Student: The target is UPF0102 protein DCR23_03195 from Clostridia: MDKAYIGAYGEFLTGRYLRDNGCEILDANYRCRLGEVDIIAADSKYIAFVEVKTRKKDSLIKASDAVDYNKRKRIIATAQFYLSKNPSSLQPRFDVAEVYLDGYRADKFNYIKNAYTAENF
The starting nanobody, numbered sequentially, is: QVQLQESGGGLVQAGGSLRLSCAASGYTFSNLWFGWYRQAPGKEREFVAAITRRGGADYADSVKGRFTISRDNAKNTVYLQMNSLKPEDTAVYYCAAFLFIPGGKDYWGQGTQVTVSS

Modelled complex:
């Protein structure tokens, strides 16, 4: 089932934020059999695996919801697979971008570094 | 420096179709993200469609099901197929390319006019 509100627009806003804050976007919409990661970005210290949560004002999906346990597990597994194919000396980090849209305009943007860790899952 | 040239705009009757093209040069085409945006007179520029490096596509709700974004890496071209056009789709359509590295920029074409008559 397609989500009624999520789109590449939230990912573009997040990508722009990361670029403007010193990150390079290494990949986006990275998929493997284990799962998918919305954005993979890196700076001089960290390689971040980013989940983009996009919400509309009228959405039935609550903005307060964290990335659920099962989705975290799939993201972590996908990140491990990515690093097995793309070795890096950077410290892995799991981030969340919260994007709130009012129509086609960004209403609010919140970027959460270290939203969860692999050790907890 | 990324350069973008749109084409394919014009006047079309409601219910009709147009295909916009955006030729890109000046950077490795396969490493760029692309989008289509539009701006009607007196309105802010709004998102229409986007396509990732890997071909994942997304659309504004107002065009979903009617418009299709695609990319042809061999021709260094991005397309917007617009079907079932409505007068509300009348706008200048801009191709955008996004380079997501530090110091990278968002690149914009000059736009192509689409006019949908009733």
């Amino acid at each position: 089932m397609d989500k009624a509100y999520i789109g590449a627009y939230g990912e573009f806003l997040t990508g722009r934020y990361l670029r403007d804050n010193g990150c390079e976007i290494l990949d986006a919409n990275y998929r493997c059999r284990l799962g998918e990661v919305d954005i993979i970005a890196a700076d001089s210290k960290y390689i971040a695996f980013v989940e983009v949560k996009t919400r509309k004002k009228d959405s039935l999906i609550k903005a307060s919801d964290a990335v659920d346990y099962n989705k975290r597990k799939r993201i972590i597994a996908t990140a491990q697979f990515y690093l097995s194919k793309n070795p890096s000396s950077l410290q892995p980090r799991f981030d969340v971008a919260e994007v709130y849209l009012d129509g086609y305009r960004a209403d609010k943007f919140n970027y959460i570094k270290n939203a969860y860790t692999a050790e907890n899952f | 420096q990324v350069q973008l040239q749109e084409s394919g705009g014009g006047l079309v009757q409601a219910g009709g179709s147009l295909r916009l093209s955006c030729a890109a040069s000046g950077y490795t085409f396969s490493n760029l993200w692309f989008g289509w945006y539009r701006q009607a007179p007196g309105k802010e520029r709004e998102f229409v469609a986007a396509i990732t490096r890997r071909g994942g596509a997304d659309y504004a709700d107002s065009v979903k099901g009617r418009f299709t974004i695609s990319r042809d890496n061999a021709k260094n071209t991005v397309y917007l197929q617009m079907n079932s056009l409505k007068p509300e789709d009348t706008a200048v359509y801009y191709c955008a390319a996004f380079l997501f590295i530090p110091g990278g920029k968002d690149y914009w074409g000059q736009g192509t006019q689409v006019t949908v008559s009733s």

Tutor: Every structure and binding outcome here is a prediction from modeled complexes, not a measurement.

Student: The first step changes the binder's phenylalanine 34 to leucine, phenylalanine 98 to glutamate and glycine 104 to aspartate. Upgrade or downgrade?

Tutor: A large predicted downgrade. In the starting design, Phe98 in CDR3 rests against target Phe12, Phe34 grazes it, and Gly104's backbone hydrogen-bonds to target Arg19. The variant has no reliable placement, so its contacts are unknown. A charge beside that aromatic ring may be costly.

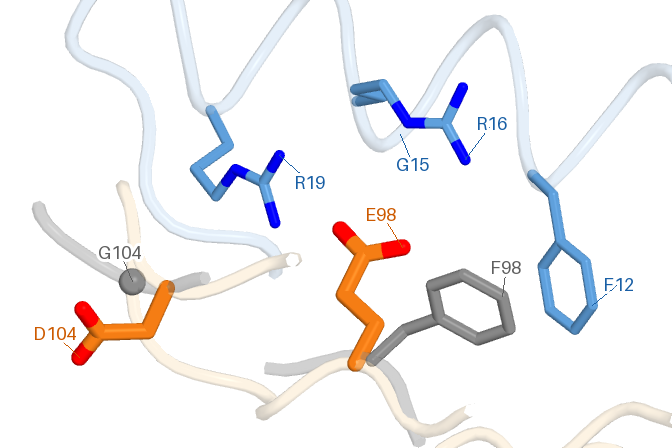
Glu98 and Asp104 overlaid on the earlier pose near target Phe12 and Arg19, with old side chains gray, new ones orange and target residues blue. Throughout, dashed lines are the polar contacts of just the one model drawn; only those that persist from model to model count as bonds in the text.

Student: What's the outcome of isoleucine 101 to threonine with lysine 105 to proline?

Tutor: A large predicted reduction. Ile101 lies against target Glu24, while Lys105 only brushes target Arg19. The modeled complex becomes uncertain, perhaps because proline constrains CDR3.

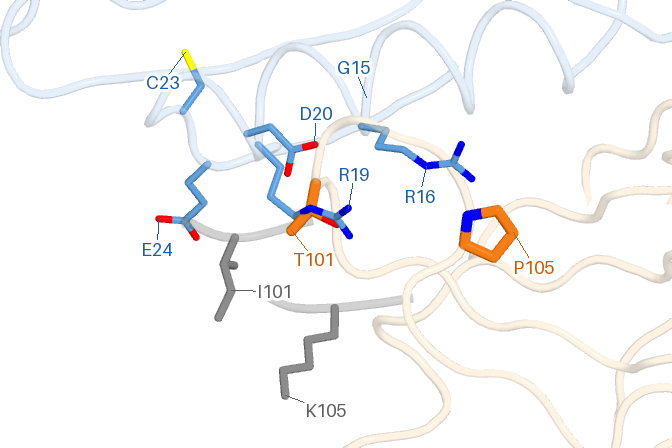
Thr101 and Pro105 overlaid on the earlier pose near target Arg19 and Glu24.

Student: Should phenylalanine 100 to asparagine with lysine 105 to phenylalanine keep, gain or lose binding?

Tutor: It is expected to lose a great deal. Phe100 nestles against target Phe12, Gly15, Arg16 and Ile25, and forms a backbone hydrogen bond with Ile25. No dependable complex emerges. Small, polar asparagine probably cannot fill that space, though position 105 also changes.

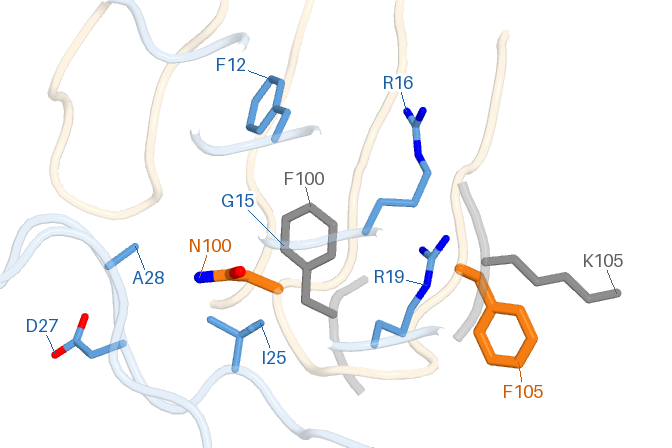
Asn100 and Phe105 overlaid on the earlier pose near target Phe12, Arg16 and Ile25.

Student: Label phenylalanine 98 to alanine with isoleucine 101 to glutamate: gain, loss or neutral?

Tutor: A predicted loss, with the binder's placement unresolved. Alanine removes the ring that meets target Phe12, and glutamate brings a like charge toward target Glu24. Either could hurt.

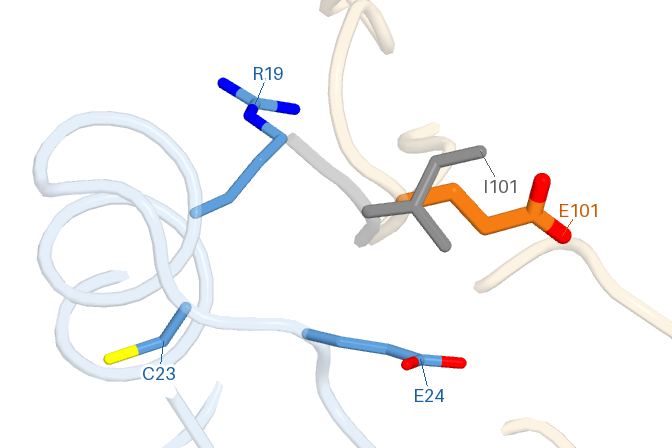
Glu101 near target Cys23 and Glu24.

Student: Do isoleucine 51 to glutamate, threonine 52 to arginine and aspartate 106 to proline make the binder stick better?

Tutor: No, predicted binding is much worse. The two CDR2 residues make only glancing contacts, but Asp106 forms salt bridges with target Arg16 and Arg19. Proline cannot supply those, which may explain why no convincing complex forms.

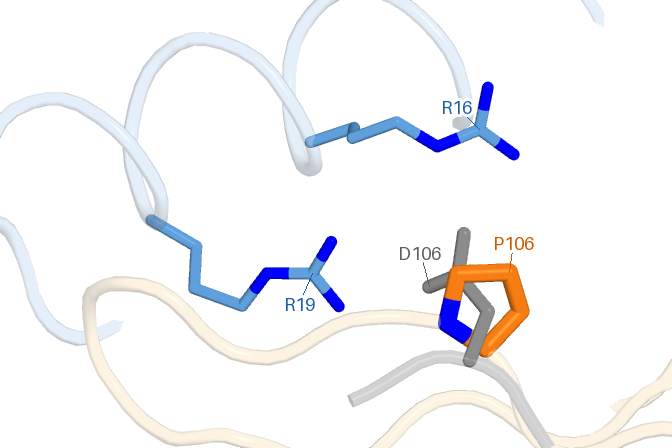
Pro106 overlaid on the earlier pose near target Arg16 and Arg19.

Student: Is arginine 53 to glycine, arginine 54 to glutamine and phenylalanine 100 to asparagine an upgrade or a downgrade?

Tutor: A steep predicted downgrade, with no trustworthy arrangement. Both CDR2 arginines pair with target Asp27. Their charges disappear along with the Phe100 ring, so the costs cannot be separated.

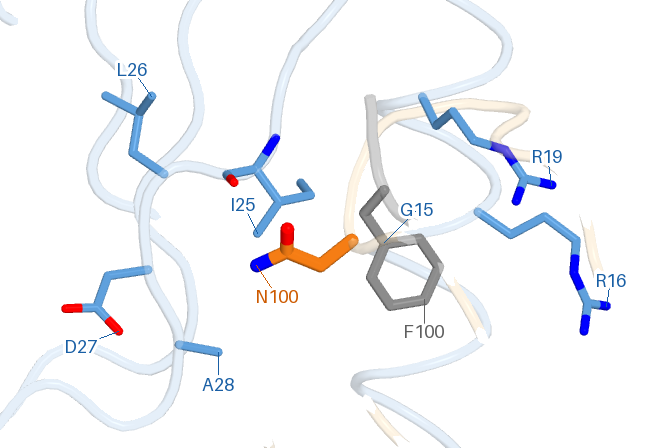
Asn100 overlaid on the earlier pose near target Arg16 and Ile25.

Student: What comes of glycine 35 to tyrosine, arginine 53 to phenylalanine and aspartate 58 to serine?

Tutor: A predicted reduction, leaving the binding geometry unclear. Arg53 gives up its salt bridge, and Asp58 normally sits against target Gly7 and Ala8, hydrogen-bonding to the Ala8 backbone. Serine may be too short for that. Gly35 has no steady target contact, but tyrosine could crowd the nanobody itself.

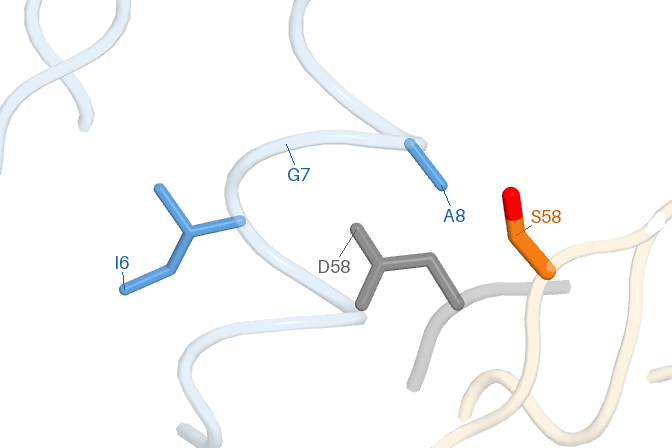
Ser58 near target Gly7 and Ala8.

Student: With threonine 52 to isoleucine, arginine 54 to tyrosine and aspartate 58 to glutamate, is binding kept, gained or lost?

Tutor: Much is likely lost, and the model cannot settle the complex. Thr52 only skims target Glu11 and Asn29. Tyrosine removes a charge partner for target Asp27, and the longer glutamate may fit poorly against the target's Ala8 backbone.

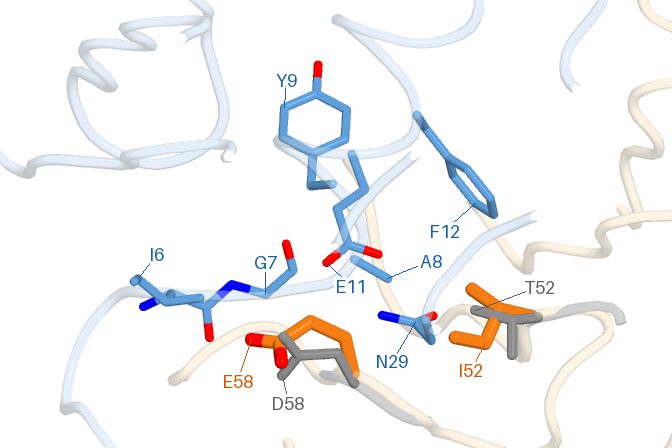
Glu58 and Ile52 overlaid on the earlier pose near target Ala8, Glu11 and Asn29.

Student: Gain, loss or neutral for arginine 53 to tyrosine with aspartate 106 to glutamate?

Tutor: A large predicted loss, without a credible placement. Tyrosine cannot form a salt bridge with target Asp27. Glutamate retains the charge facing target Arg16 and Arg19, but its extra length might spoil the geometry.

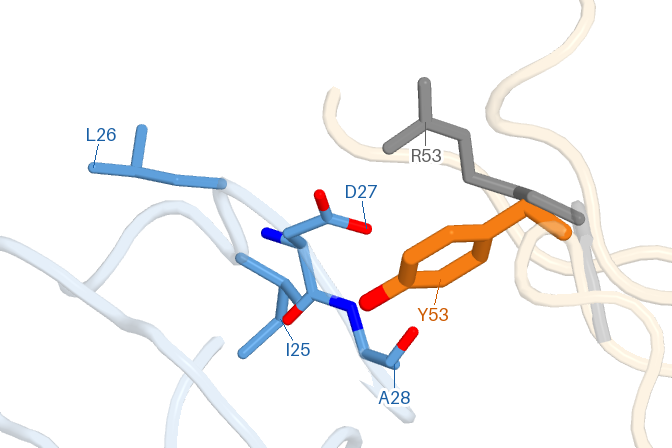
Tyr53 overlaid on the earlier pose near target Asp27.

Student: Does phenylalanine 34 to aspartate with phenylalanine 100 to serine improve binding?

Tutor: No, predicted binding worsens and the fit is uncertain. Serine would leave most of Phe100's space beside target Phe12 and Ile25 empty. Position 34 typically faces the nanobody's core, where aspartate could also be disruptive.

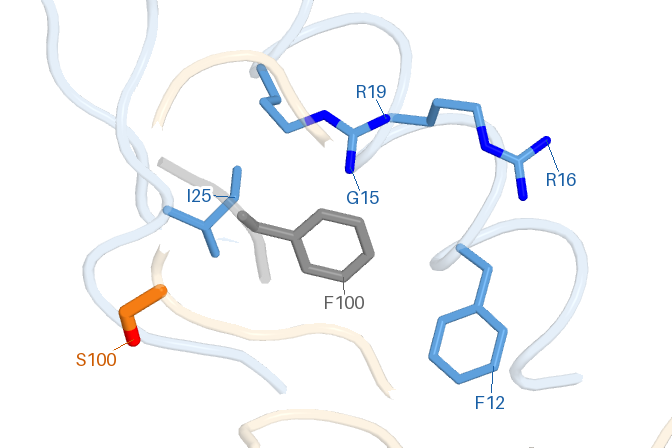
Ser100 overlaid on the earlier pose near target Phe12 and Ile25.

Student: Asparagine 31 to arginine, arginine 53 to leucine and phenylalanine 98 to tyrosine: upgrade or downgrade?

Tutor: A large predicted upgrade, and all three mutations carry forward in the new incumbent. In CDR1, Asn31 has no steady contact, whereas Arg31 hydrogen-bonds to the backbone of target Ile25 and Leu26. Leu53 trades the salt bridge for close contact with target Asp27, and Tyr98 keeps a ring against target Phe12. Binder Thr52 also gains a hydrogen bond to target Asn29. Arginine's long reach plausibly helps, but no mutation is tested alone.

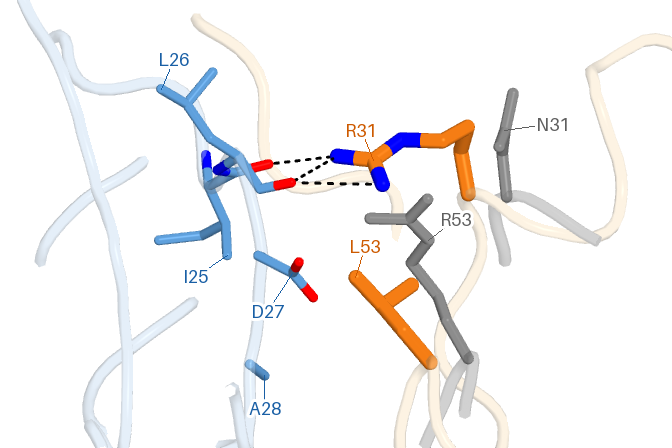
Leu53 and Arg31 near target Ile25, Leu26 and Asp27.

Student: On that incumbent, what's the outcome of arginine 54 to lysine with lysine 105 to histidine?

Tutor: A large predicted reduction, with no well-defined complex. Lysine preserves the charge facing target Asp27, and Lys105 has only a faint contact with target Arg19, so the contacts don't explain the size.

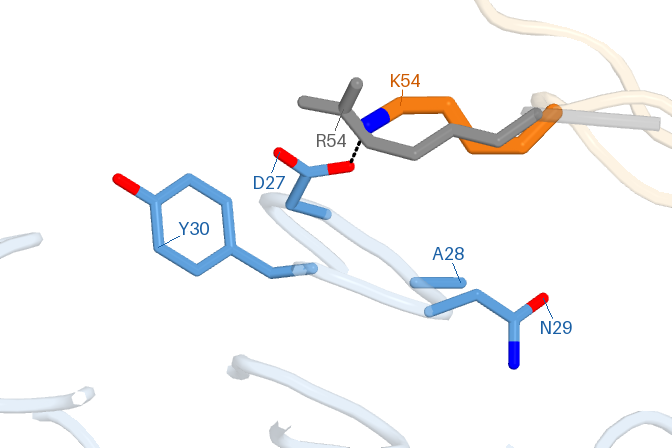
Lys54 near target Asp27 and Asn29.

Student: Should tyrosine 98 to aspartate, leucine 99 to tryptophan and phenylalanine 100 to threonine keep, gain or lose binding?

Tutor: A heavy loss is expected, and the binder's position becomes doubtful. Both CDR3 rings touching target Phe12 disappear. A bulkier residue at 99, where leucine just brushes target Arg19, apparently cannot compensate.

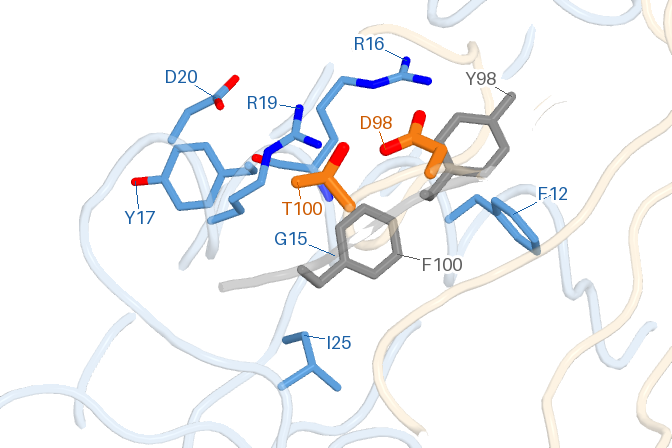
Thr100 and Asp98 overlaid on the earlier pose near target Phe12, Arg16 and Ile25.

Student: How would you label isoleucine 51 to valine, leucine 53 to isoleucine and tyrosine 98 to histidine?

Tutor: A predicted loss, although the contacts persist. Val51 still grazes target Phe12, Ile53 meets target Asp27, and His98 rests on Phe12. The smaller, more polar histidine may cover that ring less well, but the contacts alone don't identify a cause.

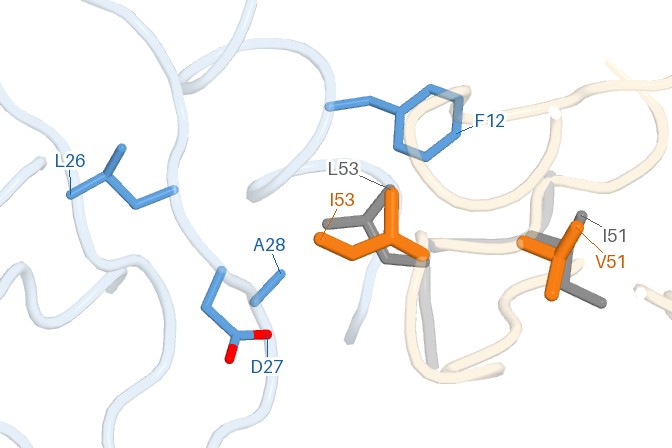
Ile53 and Val51 near target Phe12 and Asp27.

Student: Does arginine 54 to lysine with lysine 105 to asparagine make it stick better?

Tutor: No, predicted binding is worse. Lys54 keeps the salt bridge to target Asp27 and also touches target Asn29, while Asn105 still skims target Arg19. The drop is smaller than with Lys54 and His105, so position 105 seems to matter despite its slight contact.

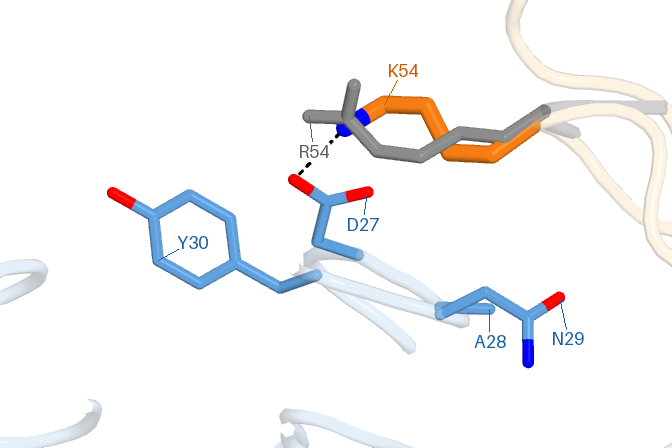
Lys54 beside target Asp27, Ala28 and Asn29.

Student: Upgrade or downgrade for isoleucine 51 to proline, leucine 99 to methionine and lysine 105 to leucine?

Tutor: A major predicted downgrade, with no reliable fit. All three original residues contact the target only lightly, so the damage may be indirect, such as proline distorting the strand leading into CDR2.

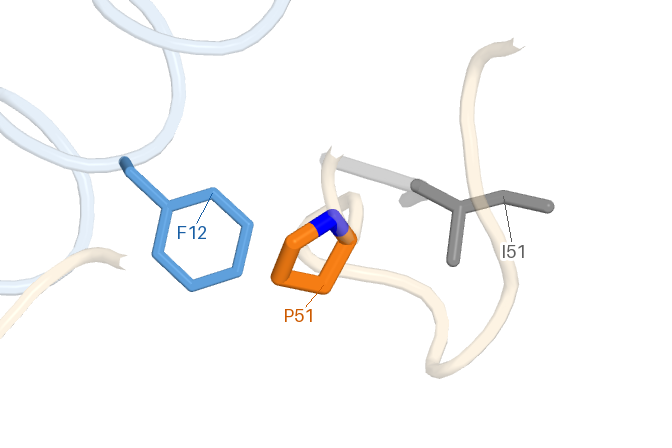
Pro51 near target Phe12.

Student: What results from aspartate 58 to tyrosine with tyrosine 98 to glutamine?

Tutor: A large predicted reduction, and the complex is unresolved. In the incumbent, Asp58 hydrogen-bonds to target Tyr5 and the Tyr9 backbone, tucked against Gly7 and Ala8. Tyrosine may be too bulky there, while glutamine removes an aromatic partner for target Phe12.

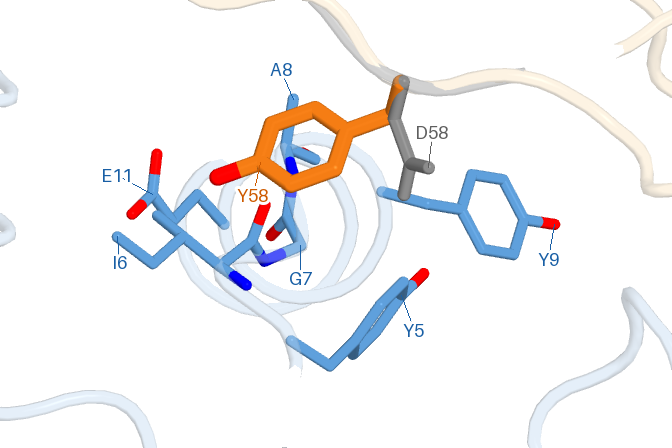
Tyr58 overlaid on the earlier pose near target Tyr5, Ala8 and Tyr9.

Student: With tryptophan 33 to arginine and lysine 105 to glutamate, is binding kept, gained or lost?

Tutor: It is expected to fall sharply, with no dependable placement. Trp33 in CDR1 covers target Glu11, Phe12 and Ala28. Both new charges look complementary to nearby target residues, Glu11 and Arg19, but that apparently cannot replace a broad ring.

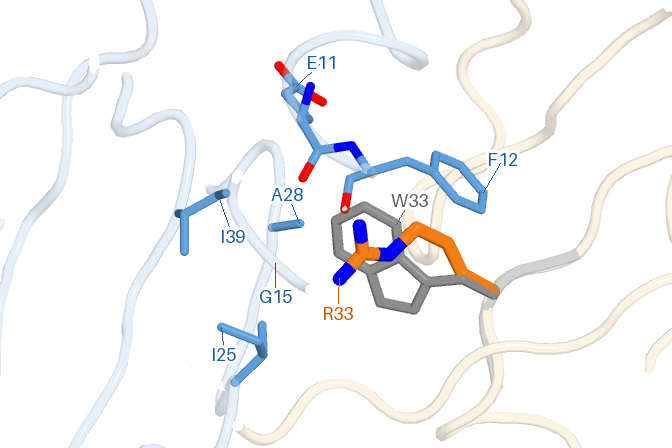
Arg33 overlaid on the earlier pose near target Glu11, Phe12 and Ala28.

Student: Gain, loss or neutral for alanine 50 to isoleucine with alanine 57 to threonine?

Tutor: A large predicted gain, and both mutations are kept. In CDR2, Ala50 touches target Phe12, whereas Ile50 lies against target Ala8 and Tyr9. Position 57 goes from grazing Ala8 to a backbone-to-backbone hydrogen bond with it, and binder Asp58 adds close contact with Tyr9. The pair probably seats CDR2 more snugly, though their shares are unknown.

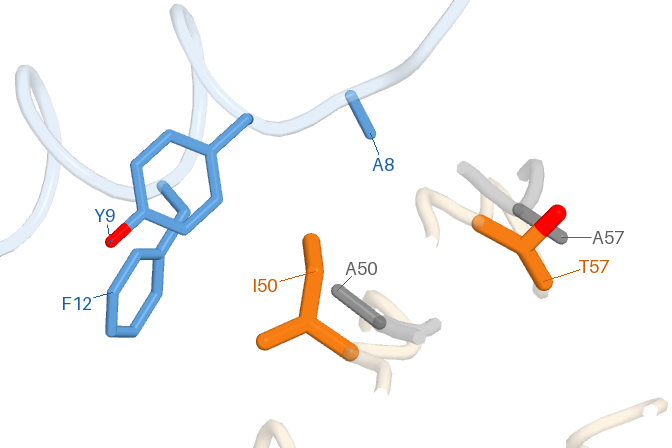
Ile50 and Thr57 near target Ala8, Tyr9 and Phe12.

Student: Which design is best overall?

Tutor: That last incumbent, predicted to bind far better than the start through a confidently modeled interface. It carries Arg31, Ile50, Leu53, Thr57 and Tyr98: QVQLQESGGGLVQAGGSLRLSCAASGYTFSRLWFGWYRQAPGKEREFVAIITLRGGTDYADSVKGRFTISRDNAKNTVYLQMNSLKPEDTAVYYCAAYLFIPGGKDYWGQGTQVTVSS

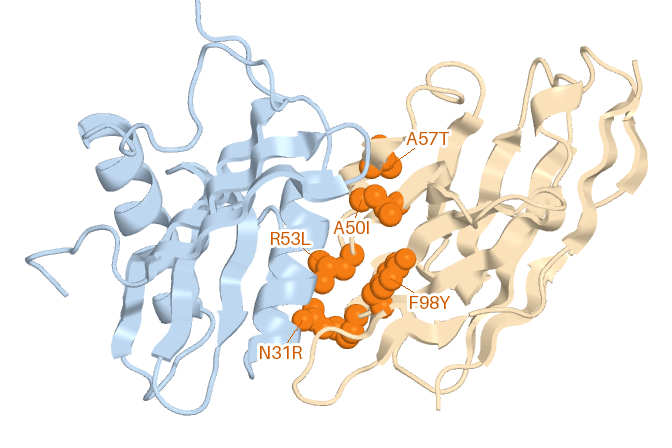
The final complex, target pale blue and binder pale orange, with side chains that differ from the start as orange spheres.

Student: What does this target want from a binder?

Tutor: The predictions favor aromatic rings at binder positions 33, 98 and 100 around target Phe12, with Ile101 and Pro102 against the target's Glu24 region. They favor Asp106 facing target Arg16 and Arg19, and Arg54 facing target Asp27, while position 53 can do without a charge. Target backbone matters too: Arg31 reaches Ile25 and Leu26, and Thr57 and Asp58 hold the stretch around Ala8, beside hydrophobic Ile50 and Phe47.

They disfavor replacing those rings with small or charged side chains, altering Asp58 or Asp106, introducing prolines at 51, 105 or 106, and assuming lightly contacting Lys105 is free to change. Since every step combines mutations, these preferences remain inferences.